# Reading a minibinder interface on a methyltransferase DNA-binding domain

An exposed leucine, set on a helix with an isoleucine one turn away, marked the middle of this binding site. The target was a methylated-DNA-[protein]-cysteine S-methyltransferase DNA binding domain-containing protein, and its partner was a helical minibinder of 63 residues.

Target sequence: MSYKKKSWQEKLQDKGNFPKVLNLEKRFPCYNAVHKMGAEEGDPIVLVNAGEIIEIMKRIPEGRLITIVEICKEIARKHHVKGCCSLTTGIFIMTAANAVKEAAAEGKILGIPYWRTLKADGYLNEKYPGGIEAQQRLLEKEGFKIIRKGKKSFVENYQNYLAFNADND

Starting binder: MTAEEQLLEIISKMEDEKLREGMEEFIDLLSSDGYEEMFSVAKEYSEEEAVKILEKFVRTIFN

Co-folded model of the target and the binder:
């Protein structure tokens, strides 16, 4: 085995041993987040690879948004379980964002509009390429209003723009 | 001390170098919400148990 790290694009294509269905335990690092989503100890939850997550991210059109919570709920619904791990989901969202930046430097277009994926409660993600400021510019071009609250920023009325919400669709 | 600093301290006590390196890479991908989420569970356990919880989680993701 070489010490060479896989590229972001290679990591995005990794299948891994996913999906994984586990019975929720309080010691799981994702426990509090999935419990807030409605899962109880003992309920089945799922971990999925980047492929499932980017397929959701790709479907978010200009003028619409999604948060990690809605991604997790959609995945849980698809797998007929009570929750989806927010930590692994967040890792693969970041993997996708980094892969887009990497591909762009190589003259490639991956077609994953990662900036339309927000943190819980509509907050911008400080880890995305170019930080908060870059994501804000991308979102403002699509007509969203960004509100600063201390060092954090969020999309004003983000709930009105959520994709996969039956009331908004 | 931030949740990120506290989590990094716990990770520094992992004895398996390959696992610690994997955890450090994983941690680089977390937003501040991810750090707080992970630490909020880990802090309910002894430091030794928190290390084991995090090691199991990394193995689950990267196996």
């Amino acid at each position: 085995m070489s010490y060479k790290k896989k590229s972001w694009q290679e990591k995005l294509q990794d299948k891994g041993n996913f999906p994984k269905v586990l019975n929720l335990e309080k010691r799981f690092p994702c426990y509090n987040a999935v419990h807030k989503m409605g899962a109880e100890e003992g309920d089945p939850i799922v971990l999925v690879n980047a492929g499932e997550i980017i397929e959701i991210m790709k479907r978010i059109p200009e003028g619409r948004l999604i948060t990690i919570v809605e991604i997790c709920k959609e995945i849980a619904r698809k797998h007929h379980v009570k929750g989806c791990c927010s930590l692994t989901t967040g890792i693969f969202i970041m993997t996708a964002a980094n892969a887009v930046k990497e591909a762009a430097a190589e003259g490639k277009i991956l077609g994953i509009p990662y900036w339309r994926t927000l943190k819980a409660d509509g907050y911008l993600n400080e880890k995305y390429p170019g930080g908060i400021e870059a994501q804000q510019r991308l979102l403002e071009k699509e007509g969203f209003k960004i509100i600063r609250k201390g060092k954090k920023s969020f999309v004003e009325n983000y709930q009105n723009y959520l994709a996969f919400n039956a009331d908004n669709d | 001390m931030t949740a990120e600093e506290q989590l990094l301290e716990i990770i520094s006590k992992m004895e398996d170098e390959k696992l610690r390196e994997g955890m450090e890479e994983f941690i680089d991908l977390l937003s501040s919400d991810g750090y707080e989420e992970m630490f909020s569970v880990a802090k309910e356990y002894s430091e030794e148990e928190a290390v084991k919880i995090l090691e199991k989680f990394v193995r689950t993701i990267f196996n």

That target leucine was L87, and its neighbor I91. Structures and outcomes alike were computed rather than measured, with each effect judged by comparing predicted interfaces. In every round a script made swaps in the parent, the best design up to that point.

## Helix 2 and the approach to helix 3

Round 1, L29M+E37D, ranked far lower than the starting design and was dropped. Binder L29 had rested against target W8, I91 and M94, while binder E37 had hydrogen-bonded to target S86. The variant could not be placed reliably. Flexible methionine or shorter aspartate may have fitted poorly, but their effects could not be separated.

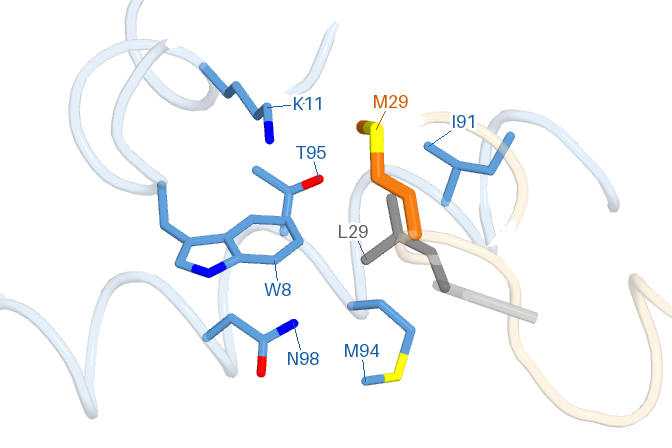
L29M near target W8, I91 and M94, with the old side chain gray, the new one orange and target residues blue. The close-ups each come from a single predicted structure, whose polar contacts are dashed; the discussion ignores those that don't recur across predictions.

Round 2, F26I, gave a far better predicted binder, which became the parent. Both side chains met target I91 from helix 2. Elsewhere, binder F57 traded target C85 for I91, and binder E49 gained a salt bridge to target R27. The smaller, branched isoleucine may have let the surrounding helices settle more favorably.

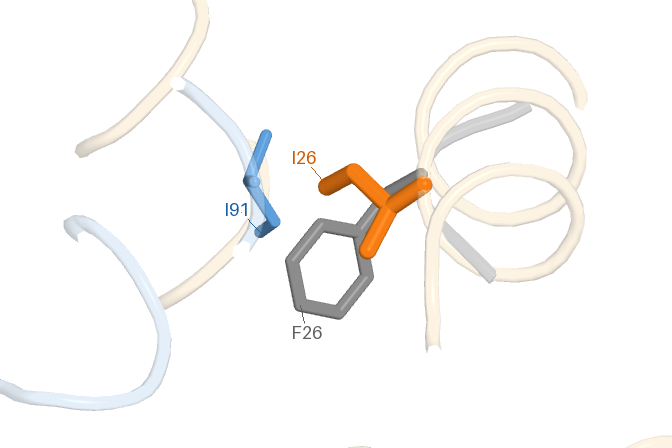
F26I beside target I91.

In round 3, S31G+S40A came out ahead in the prediction and was kept. Both positions, in the loop and helix 3 respectively, only grazed the target before and after. Binder L29 and L30 gained contacts with target I91 and G90, and binder D33 formed a salt bridge to target K119, though other polar links disappeared. The benefit was probably indirect.

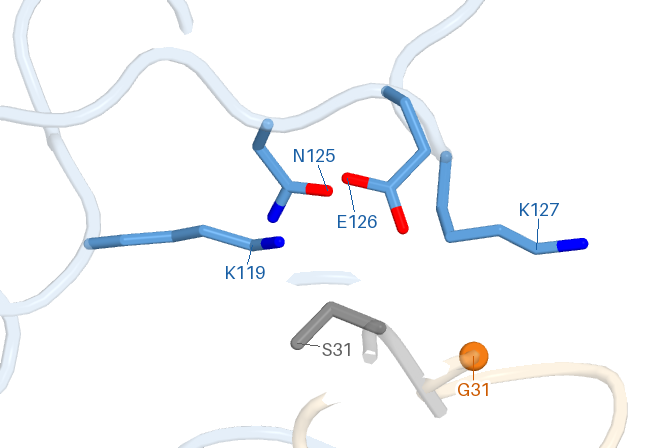
S31G near target K119, N125, E126 and K127.

## The start of helix 3 and the periphery

Round 4, G34L, ranked lower and was discarded. Glycine had scarcely reached target L87, whereas leucine lay against target I68 and L87. However, binder E37 lost its hydrogen bond to target S86, a cost that may have outweighed the added hydrophobic contact.

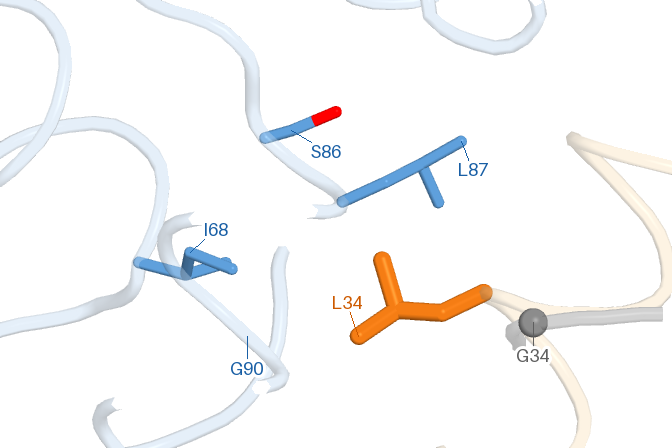
G34L among target I68, S86, L87 and G90.

Round 5, I11A+K56R, left the prediction about level, so the parent stayed. Position 11 on helix 1 had no lasting target contact in either form, and the new arginine on helix 4 merely brushed target E25 and F28.

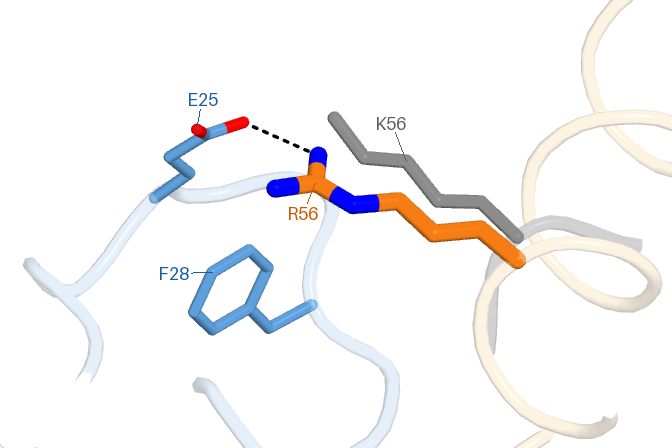
K56R near target E25 and F28.

Round 6, G34L+K56R, also ranked about the same as the parent and was not kept. Leucine again reached target I68 and L87. This time binder E37 lost its packing against target L87 rather than its hydrogen bond. The arginine's faint contacts did not explain why this pair fared differently from G34L alone.

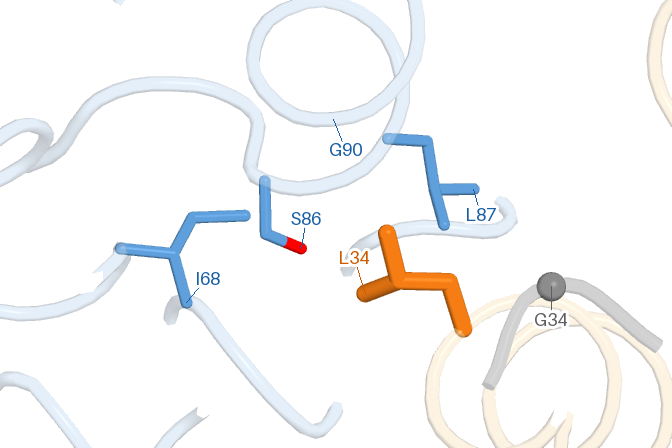
G34L facing target I68, S86, L87 and G90.

Round 7, S32D+G34L, was expected to reduce affinity and was set aside. Binder S32 had only skimmed target K119 and E126. Aspartate made a backbone hydrogen bond to E126 but brought like charges together, a plausible penalty. Binder L34 packed only against target L87, and nearby hydrophobic contacts were lost.

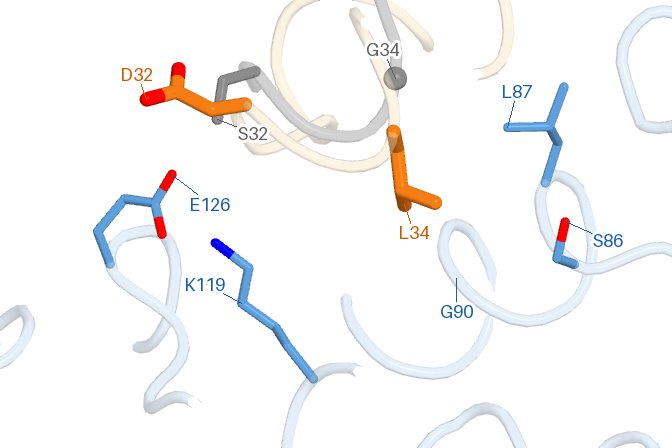
S32D+G34L with target L87, K119 and E126.

Round 8, I11A+G31D+G34L, ranked higher, and all three swaps were carried forward. Where glycine had offered little, binder D31 lay against target K119 and hydrogen-bonded to N125, a setting suited to an acidic side chain. Binder L34 now spanned target I68, S86, L87 and G90, while position 11 stayed out of contact. The loop may have helped seat the leucine, but no variant isolated G31D.

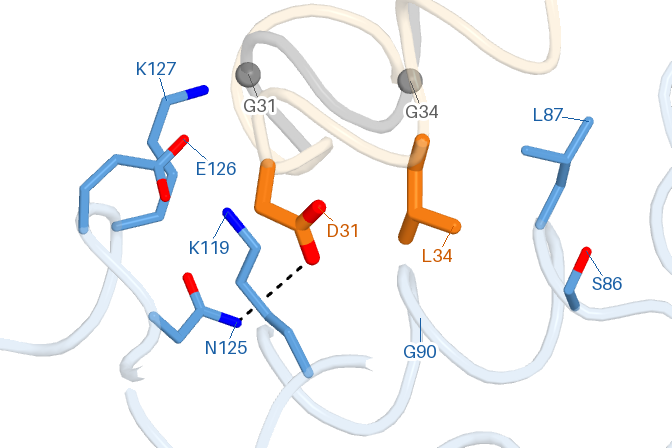
G31D+G34L beside target S86, L87, G90, K119 and N125.

In round 9, D33W made little difference to the ranking and was not adopted. This helix 3 position exchanged its salt bridge to target K119 for packing against target I68, S86 and A120, and binder E37 gained a salt bridge to target K36. Gains and losses may have roughly cancelled.

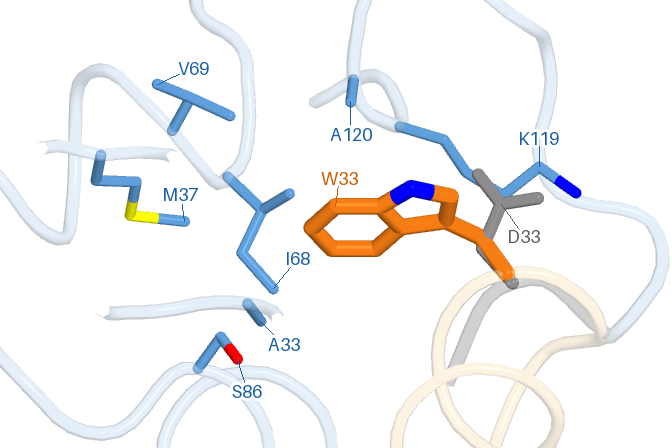
D33W near target I68, S86, K119 and A120.

## Helix 4 and the tail

Round 10, I53D+N63T, produced a poorer predicted binder, and the parent stood. On helix 4, D53 formed a salt bridge to target R27 but gave up isoleucine's contact with target P29. At the tail, threonine made a backbone hydrogen bond to target N17 but lost asparagine's bond to target K20. The new charge pair apparently did not repay the losses.

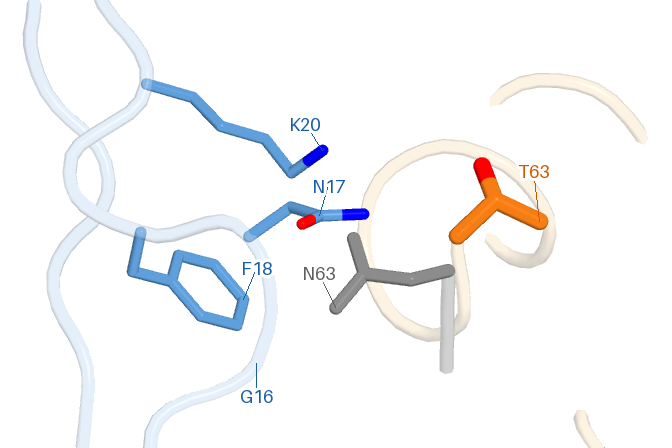
N63T beside target G16, N17 and K20.

Round 11, F57M, came out behind in the prediction and was dropped. The binder's phenylalanine had bridged target P29, L87 and I91, whereas methionine held only P29. This single swap suggested that a broad ring joined those hydrophobic surfaces better than a thin, flexible chain.

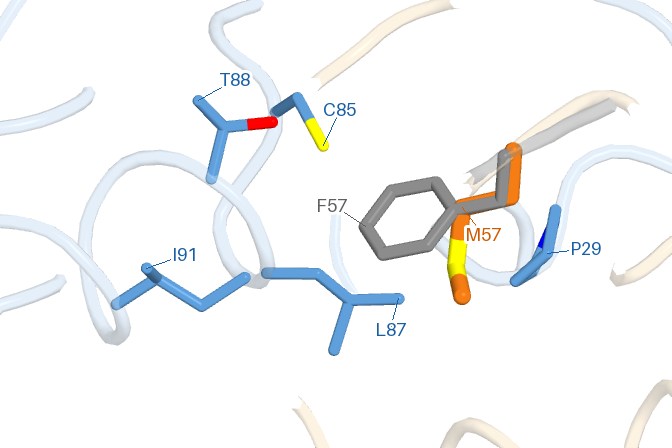
F57M among target P29, L87 and I91.

## The central face of helices 2 and 3

Round 12, I26Q+I27M+M38N, was expected to be a much weaker binder and was not kept. Binder Q26 still met target I91, and position 27 lost only a glancing contact. Binder N38 retained target P29 and L87 and added a hydrogen bond to the backbone of target C30. Burying polar amides against hydrophobic residues may have been costly, and hydrogen bonds around the binder's loop also disappeared.

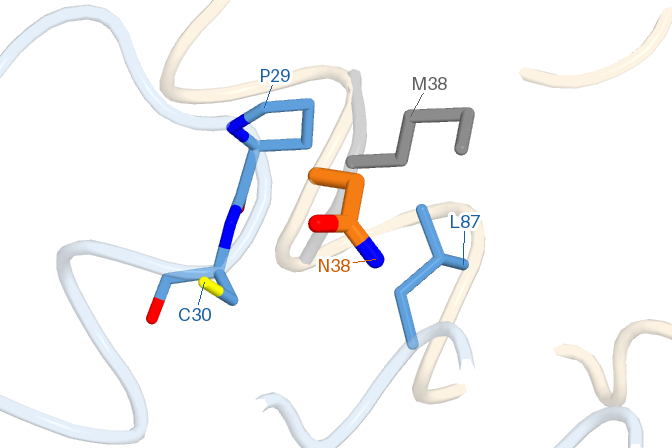
M38N with target P29, C30 and L87.

Round 13, L34W, ranked lower, so leucine remained. Tryptophan kept target S86 and L87 but reached target A33 instead of I68 and G90. Binder D31 and S32 lost their hydrogen bonds to target N125 and K119, suggesting that the bulky ring disturbed the neighboring loop.

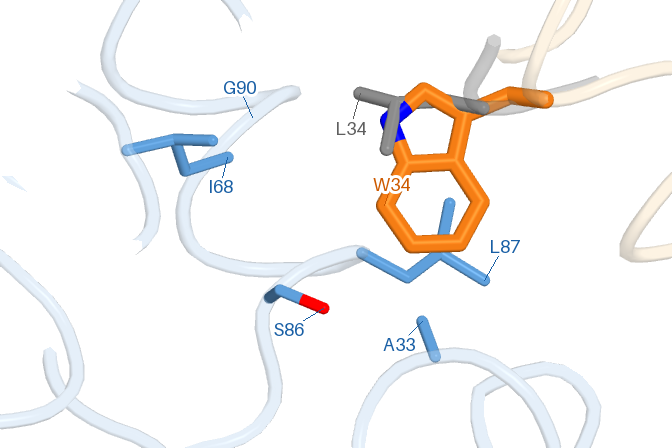
L34W among target A33, I68, S86, L87 and G90.

Round 14, I26L+D33I+V41L, fell far behind in the prediction and was discarded. Each position kept its target neighbors: I91 for 26, K119 for 33, and R27 and P29 for 41. Isoleucine could not keep the K119 salt bridge, but D33W had lost that too without an overall penalty. Altered shape may have mattered more, since binder L34 left target G90 and binder F57 left target I91.

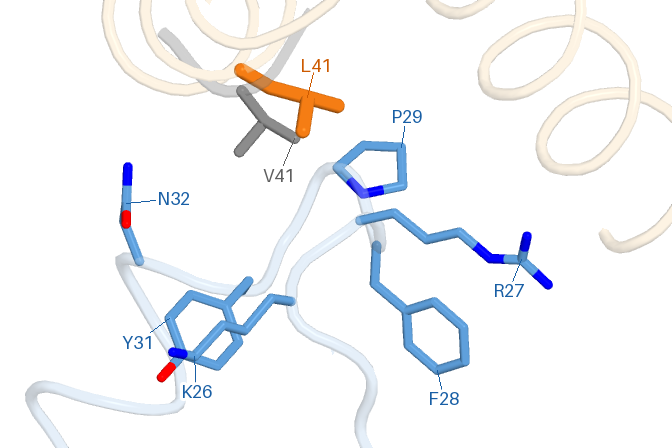
V41L beside target R27 and P29.

## The rim and the face of helix 4

Round 15, E25D+I53R+N63F, was a far poorer predicted binder and went no further. On helix 2, binder D25 hydrogen-bonded to target Y3 in place of glutamate's salt bridge to target K11. Binder R53 lost target P29 and put a positive charge beside target R27, while binder F63 lost the hydrogen bond to target K20. Any of these could have contributed.

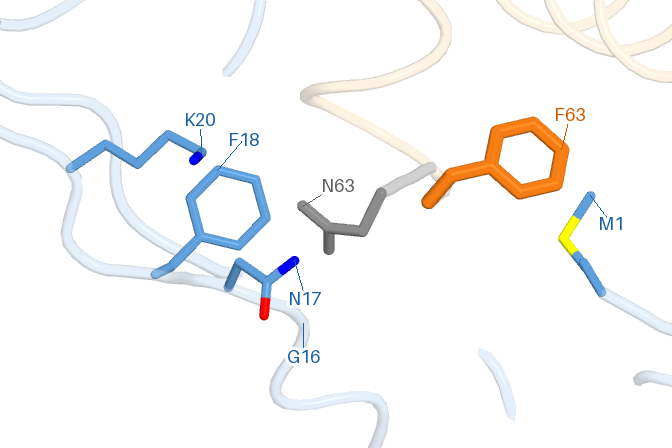
N63F near target G16, N17, F18 and K20.

Round 16, L30D+Y45R+F57L, ranked far lower and was dropped. In the parent, L30 had touched target I91, Y45 had leaned on target R27, and F57 had spanned the hydrophobic center. The variant yielded no dependable arrangement to inspect, so a buried charge at 30 and repulsion at 45 remained only possibilities.

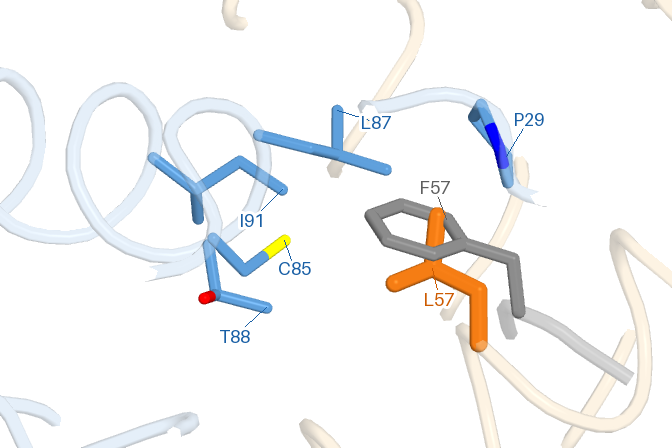
F57L with target P29, L87 and I91.

Round 17, F57L+N63S, was expected to be a weaker binder, leaving the parent in place. Like methionine earlier, binder L57 kept target P29 but lost L87 and I91. Binder S63 hydrogen-bonded to target N17 rather than K20. The result fitted a preference for the ring at 57, although the tail swap may have shared the cost.

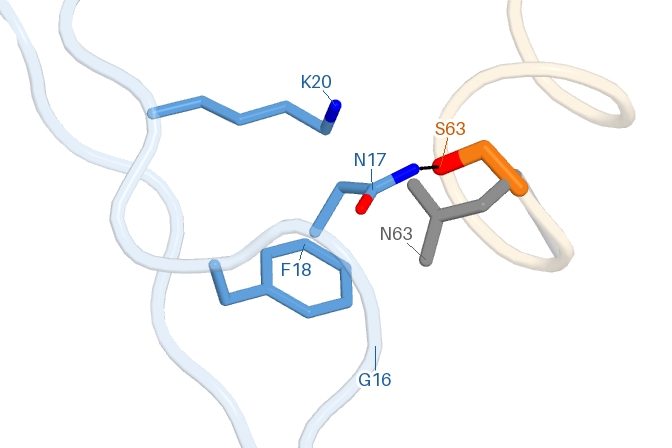
N63S beside target G16, N17 and K20.

## The whole interface

The best design overall came from round 8 and ranked far higher than the start. It carried I11A+F26I+S31D+G34L+S40A, with position 31 having passed through glycine.

Final binder: MTAEEQLLEIASKMEDEKLREGMEEIIDLLDSDLYEEMFAVAKEYSEEEAVKILEKFVRTIFN

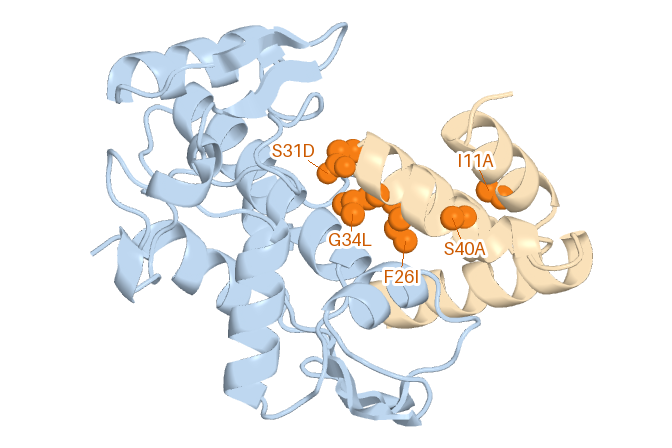
The final complex, with the target pale blue, the binder pale orange and side chains that differ from the start as orange spheres.

The predictions favored a closely fitted hydrophobic center over target P29, L87 and I91, supplied by binder I26, L30, M38, F57 and I61. Single swaps supported isoleucine over phenylalanine at 26, phenylalanine over methionine at 57, and leucine over tryptophan at 34. Leucine at 34 depended on context, coming out ahead only when introduced with I11A+G31D. On the flanks, binder L29 covered target W8 and M94, and binder V41 and I53 lay against target R27 and P29.

Around that center, the favored design placed small polar or acidic residues at binder 31 to 33, facing target K119, N125 and E126, although 33 tolerated tryptophan. Binder E25, E37 and N63 made polar links to target K11, S86 and K20, respectively. Many lower-ranked variants lost the bond from binder D31 to target N125, even after distant swaps. On the less certain evidence of combined swaps, the predictions favored avoiding polar groups in the hydrophobic center, an acid beside target E126 and a positive charge beside target R27.